How does a nanobody grip a site where small nonpolar side chains and exposed backbone sit beside charged groups? This rhodanese-related sulfurtransferase from Pseudonocardia offers an alanine-rich helix bearing a glutamate and an arginine, next to loops presenting proline and leucine. Every structure and binding outcome here is computed, and none is measured.

Target: MLNARATLLSPAEAAELVARDEAYLIDIRGAAAREEHGVVPAATVVDRNRLDRTFGRDSAERLDVAADPAKRVIVFCSSERGSGPVAERIARLGYPNVSHIEGGFAGWRAAELPTDAP

Starting nanobody: QVQLVESGGGLVQAGGSLRLSCAASRRNLILYTLAWFRQAPGKEREFVAKINMYTGSTTYGDSVKGRFTISRDKGKNTVYLQMDSLKPEDTAVYYCAAQILFRSGDGPEDFEYWGQGTQVTVSS

Predicted structure:
């Protein structure tokens, strides 16, 4: 099947890696989703329409979450269906350790992991 | 990877009070439960109190319930133990400990990270 480069993690697996500072957690949802459903305080918001700027190795706008391409980056959207293609795009920018979350934000919330209400 | 540093221990007379602090050096501490344990000479480590850093929910050991209060400083990586009505049997080294949010239980084996401890001595 597709997406061999993007590992799908359970919400608990993702939370553990983030808690241990072994991965950065990236929220690629649009502002409307965050306004409606809330935010994940452990995550950095990244605009999925500007991945080249955020992750590009030559980009002056590269963020701290992209500073070490070997460190795992875990992306999530409203569901894993939306985050898989984004994870693959980030991997193609030179990030060998990109993952995403089973169930996305909905999975994270269902696992009772930290969120801030809208 | 989590560094926990206790402070606030010392010598106090029975009936007195002390406040312990635990400073944690960790991004995303909201993903943890922090706890206090204590160990008196010749005894096993004893659970004192814990606080879920996300919900603020607290749990206390039976021997300290009603006398000790665990709290956190919102927006900071600091947890406190207010100890009131101290007794000589509260004399111990007090340890700060951390467990990841999904873990449960109040035993030392349930906590992965530990501080160096701070001595509390309660005199008669």
């Amino acid at each position: 099947m597709l997406n061999a480069r993007a590992t799908l993690l359970s919400p608990a697996e993702a939370a553990e890696l983030v808690a241990r500072d072994e991965a950065y957690l990236i929220d690629i949802r649009g502002a409307a989703a965050r306004e409606e459903h809330g935010v994940v305080p452990a995550a950095t918001v990244v605009d999925r329409n500007r991945l080249d700027r955020t992750f590009g190795r030559d980009s002056a706008e590269r963020l701290d979450v992209a500073a070490d391409p070997a460190k795992r980056v875990i992306v999530f959207c409203s569901s894993e269906r939306g985050s898989g293609p984004v994870a693959e795009r980030i991997a193609r920018l030179g990030y060998p350790n990109v993952s995403h979350i089973e169930g996305g934000f909905a999975g994270w919330r269902a696992a009772e992991l930290p969120t801030d209400a809208p | 990877q989590v560094q926990l540093v206790e402070s606030g221990g010392g010598l106090v007379q029975a009936g007195g009070s002390l406040r312990l602090s635990c400073a944690a050096s960790r991004r995303n501490l909201i993903l943890y439960t922090l706890a206090w344990f204590r160990q008196a000479p010749g005894k096993e480590r004893e659970f004192v109190a814990k606080i879920n850093m996300y919900t603020g929910s607290t749990t206390y050991g039976d021997s300290v319930k009603g006398r000790f209060t665990i709290s956190r400083d919102k927006g900071k990586n600091t947890v406190y133990l207010q100890m009131d009505s101290l007794k000589p049997e509260d004399t111990a080294v007090y340890y700060c400990a951390a467990q990841i949010l999904f873990r449960s239980g109040d035993g030392p084996e349930d906590f992965e990270y530990w501080g160096q401890g701070t001595q509390v001595t309660v005199s008669s």

At the start, the binder's CDR1 loop meets target residues 18–21, Pro41, Ala42 and Pro114. CDR2 lies against target residues 113–115, and CDR3 spans that stretch and the helix. Each mutant is made from, and compared with, the reference, meaning the best design so far.

## Mutant 1

The thing to know about Ile30Phe, Ile100Leu and Leu101Ile is that together they greatly weaken predicted binding. In the reference, binder Ile30 rests against target Pro41 and Pro114, while CDR3's Ile100 and Leu101 touch target Ala19 and Pro114, respectively. All the swaps stay hydrophobic, suggesting a problem of shape, but the mutant cannot be placed reliably enough to check. The starting design stays.

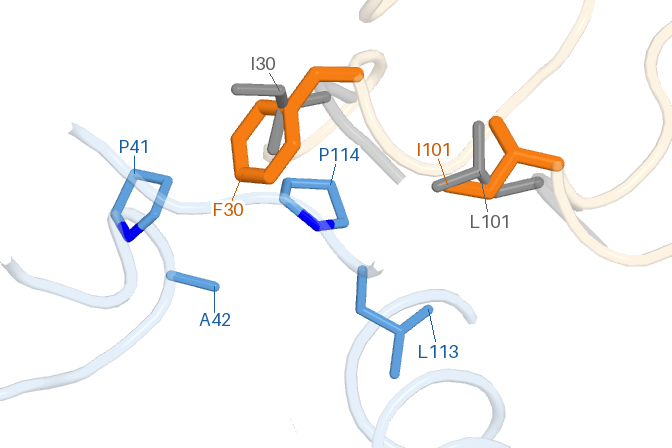
Ile30Phe and Leu101Ile near target Pro41 and Pro114, with old side chains gray, new ones orange and target residues blue. Dashes in these pictures mark polar contacts in a single prediction; the text follows the consensus of the predictions, so the two can differ.

## Mutant 2

Consider Asn28Asp, Tyr32Phe and Leu101Val. Relative to the reference, predicted affinity is lowered. In CDR1, Asp28 gives up asparagine's contacts with target Val18 and Ala42, and Phe32 touches target Ala19 without tyrosine's backbone hydrogen bond. The binder's shorter Val101 only grazes target Leu113 and Pro114. Binder Leu31 gains packing, apparently too little to compensate, and the swaps are dropped.

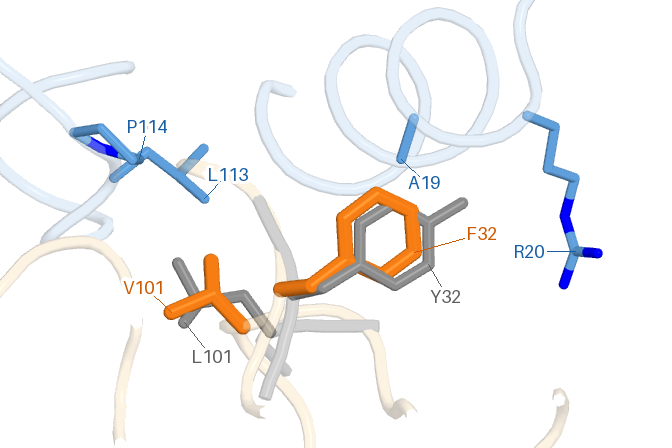
Tyr32Phe and Leu101Val with target Ala19, Leu113 and Pro114.

## Mutant 3

The modelled effect of Arg26Leu, Leu31Thr and Phe102Thr on binding is severely detrimental. Binder Arg26 ordinarily hydrogen-bonds to the backbone of target Arg20, binder Leu31 nestles among target Val18, Ala19 and Pro114, and binder Phe102 covers target Ala12 and Leu113. Disturbing any of these could be costly, but no dependable complex emerges to say which. None is kept.

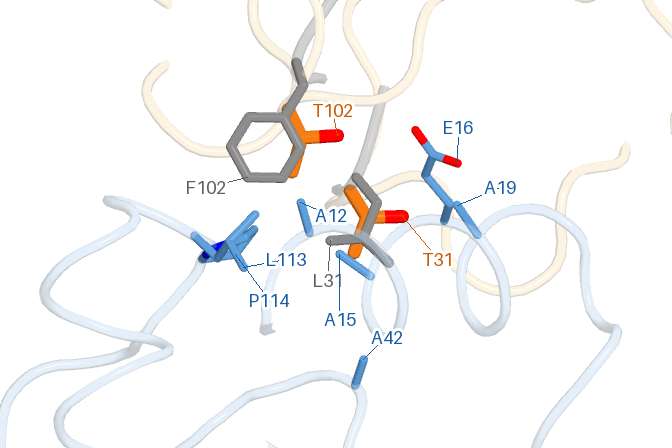
Leu31Thr and Phe102Thr with target Ala12, Ala19, Leu113 and Pro114.

## Mutant 4

Thr55Ser and Leu101Ile yield a binder predicted to be about equivalent to the reference. Position 55 in CDR2 makes no lasting target contact either way. Binder Ile101 meets target Pro114 as leucine does, so moving the branch point seems tolerable. The reference is unchanged.

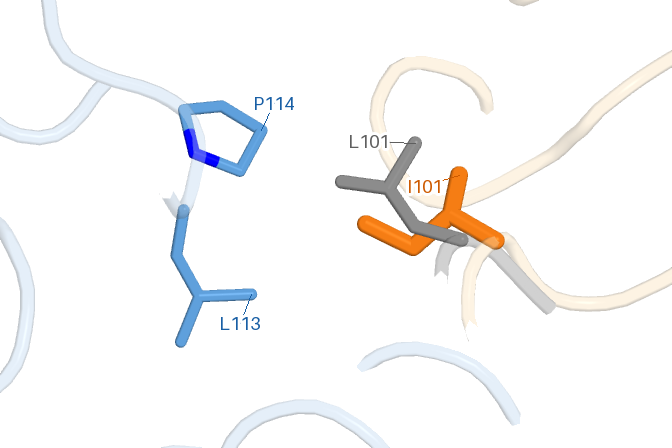
Leu101Ile beside target Leu113 and Pro114.

## Mutant 5

The thing to know about Asn28Leu, Thr55Ser and Phe102Thr is that they strengthen the predicted interaction. In CDR3, Thr102 keeps contact with target Ala12, leaves target Leu113 and hydrogen-bonds to target Glu16. A methyl paired with a hydroxyl plausibly suits this mixed surface, though the gain cannot be assigned to one swap. Binder Leu28 touches target Ala42, and Ser55 stays clear. This becomes the reference.

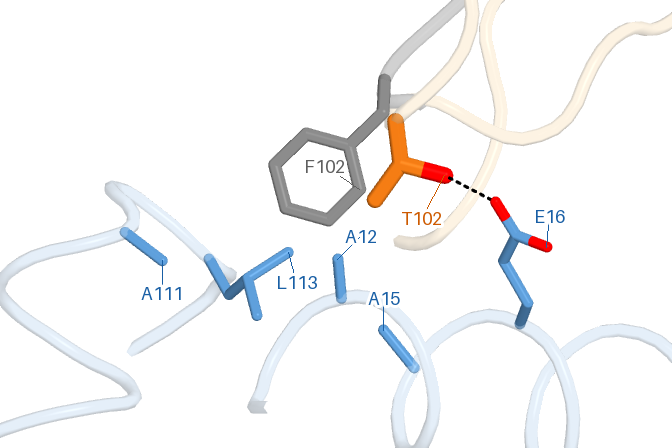
Phe102Thr near target Ala12, Glu16 and Leu113.

## Mutant 6

Consider Ile30Met, Leu101Ile and Glu112Arg. Predicted affinity is essentially neither raised nor lowered. Binder Met30 adds contact with target Pro41, and binder Ile101 with target Leu113. Meanwhile, the charge reversal in CDR3 turns a salt bridge with target Arg20 into a meeting of positive charges. Gains and losses may cancel, and the reference stands.

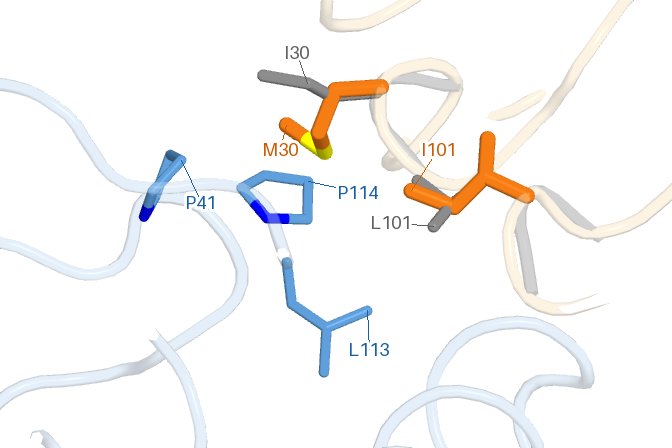
Ile30Met and Leu101Ile with target Pro41, Leu113 and Pro114.

## Mutant 7

The computed effect of Ile100Leu, Thr102Phe and Arg103Tyr on binding is strongly detrimental. Binder Ile100 spans target Glu16, Ala19 and Arg20, whereas leucine reaches only Glu16. The other swaps remove the hydrogen bond and salt bridge to that glutamate, and binder Tyr103 merely brushes the helix. CDR3 seems to lose its hold here, and the mutant is set aside.

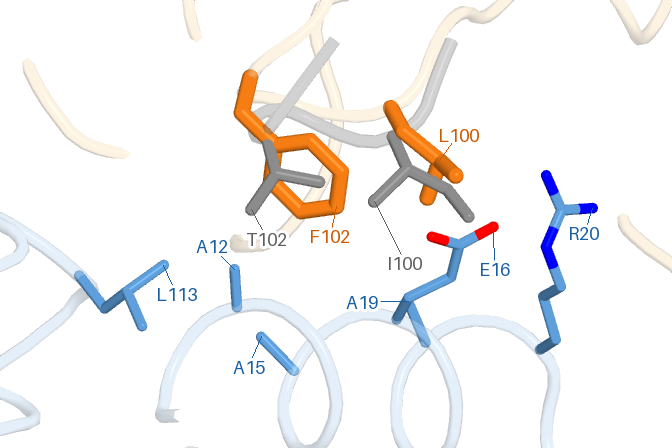
Thr102Phe and Ile100Leu along target Glu16, Ala19 and Arg20.

## Mutant 8

Tyr32Pro and Tyr54Trp yield a far looser predicted binder, with no trustworthy placement. The original tyrosines, in CDR1 and CDR2, hydrogen-bond to the target backbone at Ala19 and Thr115, respectively. Both hydroxyls go; proline may also distort its loop, and tryptophan may crowd target Pro114. Neither swap is retained.

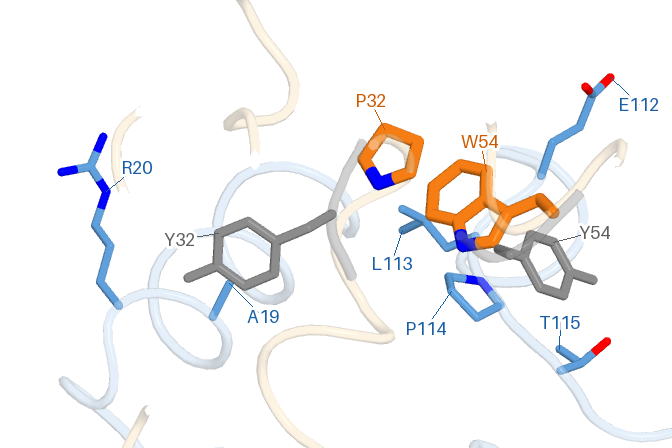
Tyr54Trp and Tyr32Pro with target Ala19, Pro114 and Thr115.

## Mutant 9

The thing to know about Ile30Asn, Leu101Glu and Thr102Ile is that they sharply weaken the modelled interaction. Binder Ile30 and Leu101 normally lean on target Pro114, whose nonpolar ring would poorly repay an amide or carboxylate for shedding water. Binder Ile102 also lacks the hydroxyl that bonds to target Glu16. This is inference, since the mutant's placement is uncertain. The reference holds.

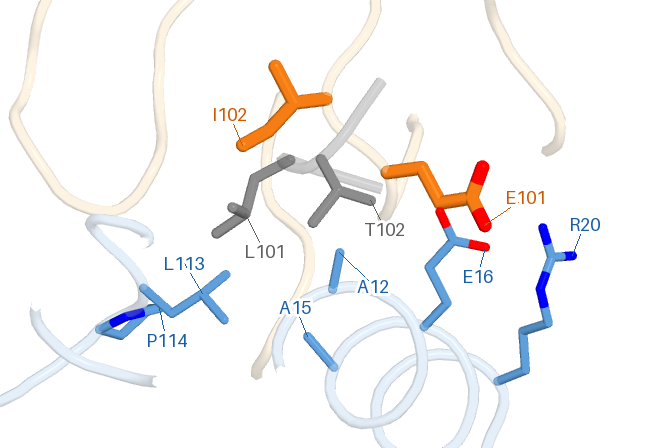
Thr102Ile and Leu101Glu, overlaid on the reference pose, near target Glu16 and Pro114.

## Mutant 10

Consider Leu101Ile, Thr102Ile and Arg103Ser. Expected affinity stays about level. The hydrogen bond and salt bridge to target Glu16 disappear, but binder Ile102 lies against target Ala12 and Glu16, and binder Ile101 against target Leu113 and Pro114. Packing can apparently stand in for those polar contacts. The swaps are not carried forward.

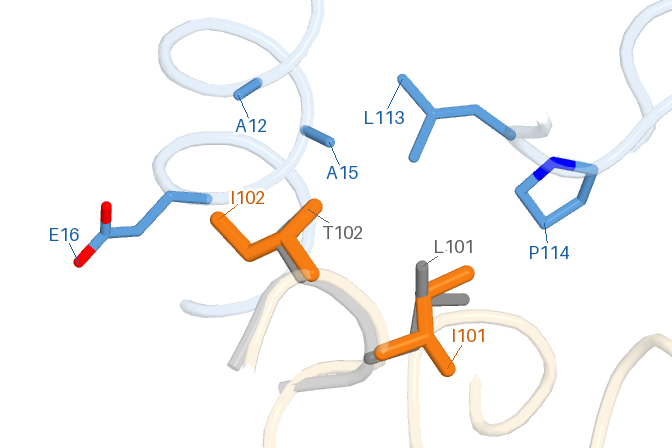
Thr102Ile and Leu101Ile with target Ala12, Glu16, Leu113 and Pro114.

## Mutant 11

The predicted effect of Tyr32Phe, Leu101Ile and Arg103Tyr on binding is favorable. Binder Arg103 pairs with target Glu16 but sits near the like-charged target Arg20. Tyrosine instead rests on that glutamate and hydrogen-bonds to that arginine, perhaps relieving repulsion. It hardly engages in mutant 7, so its neighbors probably matter. Binder Ile101 adds target Leu113, and binder Phe32 keeps target Ala19 without the hydrogen bond. All three swaps enter the reference.

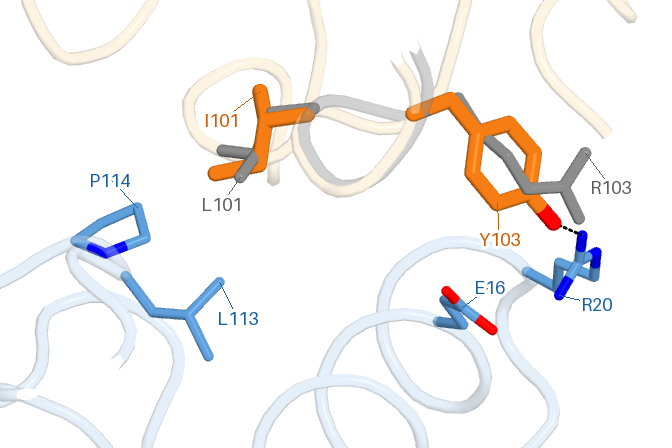
Arg103Tyr and Leu101Ile with target Glu16, Arg20, Leu113 and Pro114.

## Mutant 12

Ile101Ala and Tyr103Glu yield a much looser binder in the prediction. Neither new CDR3 side chain stays in touch with the target. Alanine is presumably too short to reach target Leu113 and Pro114, while glutamate forms no salt bridge with target Arg20, possibly because target Glu16 repels it. Both are discarded.

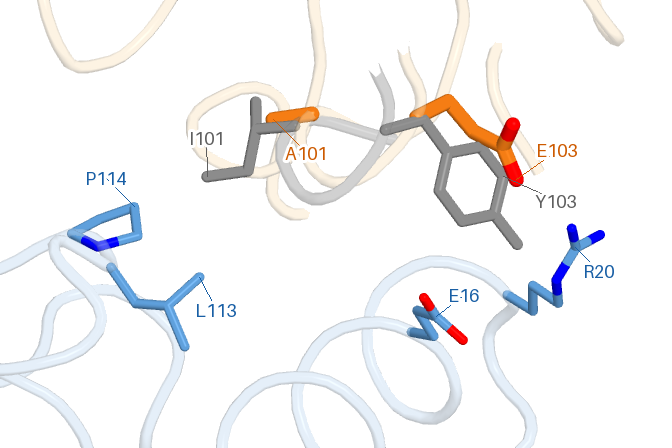
Tyr103Glu and Ile101Ala with target Glu16, Arg20, Leu113 and Pro114.

## Mutant 13

The thing to know about Met53Trp and Asp110Glu is that they strengthen computed binding. Neither position, in CDR2 and CDR3 respectively, has a persistent target contact before or after, and binder Tyr103 even loses its contact with target Glu16. The contacts do not explain the gain. The pair joins the reference.

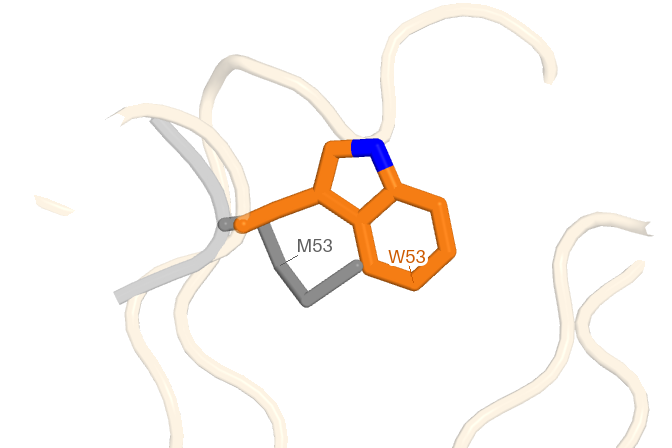
Met53Trp, with no target residue near enough to draw.

## Mutant 14

Consider Tyr54Phe and Ile100Tyr. Relative to the reference, modelled affinity falls steeply. Binder Phe54 still touches target Pro114 but cannot hydrogen-bond to target Thr115, and binder Tyr100 loses target Glu16. Binder Tyr103 and Glu112 also lose their polar links to target Arg20, and binder Ile30 leaves target Pro114, suggesting a wider shift that either swap could cause. The reference remains.

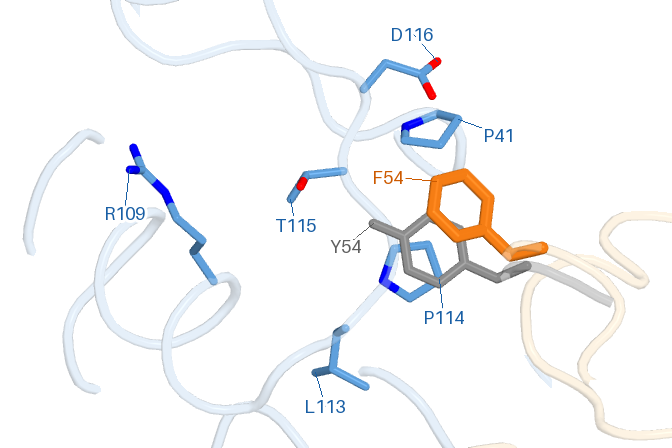
Tyr54Phe beside target Pro114 and Thr115.

## Mutant 15

The expected effect of Arg26Tyr, Phe32Val and Ile100Asp on binding is heavily detrimental. In the reference, binder Arg26 hydrogen-bonds to the backbone of target Val18 and Ala19, and binder Phe32 and Ile100 both cover that alanine. The swaps plausibly strip this cover and bring a charge near target Glu16, but there is no credible structure to inspect. They are not adopted.

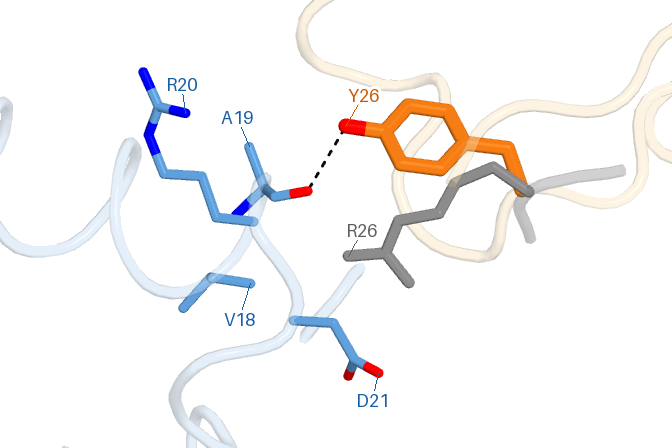
Arg26Tyr near target Val18, Ala19, Arg20 and Asp21.

## What the target wants

Mutant 13 is the best design overall, with a confidently modelled interface and far better predicted binding than the start. It carries Asn28Leu, Tyr32Phe, Met53Trp, Thr55Ser, Leu101Ile, Phe102Thr, Arg103Tyr and Asp110Glu.

Final nanobody: QVQLVESGGGLVQAGGSLRLSCAASRRLLILFTLAWFRQAPGKEREFVAKINWYSGSTTYGDSVKGRFTISRDKGKNTVYLQMDSLKPEDTAVYYCAAQIITYSGDGPEEFEYWGQGTQVTVSS

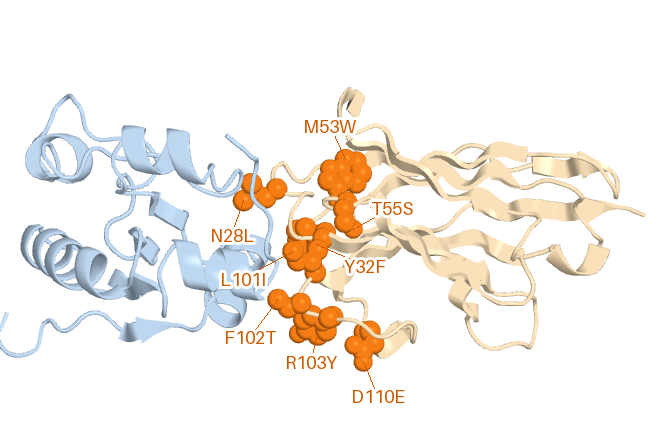
The final complex, with the target pale blue, the binder pale orange and side chains changed from the start as orange spheres.

The predictions favor a hydrophobic grip around target Ala19 and Pro114: aliphatic side chains at binder positions 28, 30 and 31, an aromatic ring at 32, isoleucine at 100, and isoleucine or leucine at 101. Around it, they favor binder Arg26 and Tyr54 for hydrogen bonds to target backbone, binder Thr102 facing target Glu16, and binder Tyr103 and Glu112 facing target Arg20, though positions 102, 103 and 112 allow some trade-offs. Binder Trp53 and Glu110 are favored as a pair, for no evident reason.

Since the swaps come in groups, the cautions apply to combinations. The predictions disfavor those that put polar groups into the hydrophobic grip, shorten binder residue 101, or replace binder Arg26, Tyr54 or Ile100, even with a close chemical relative.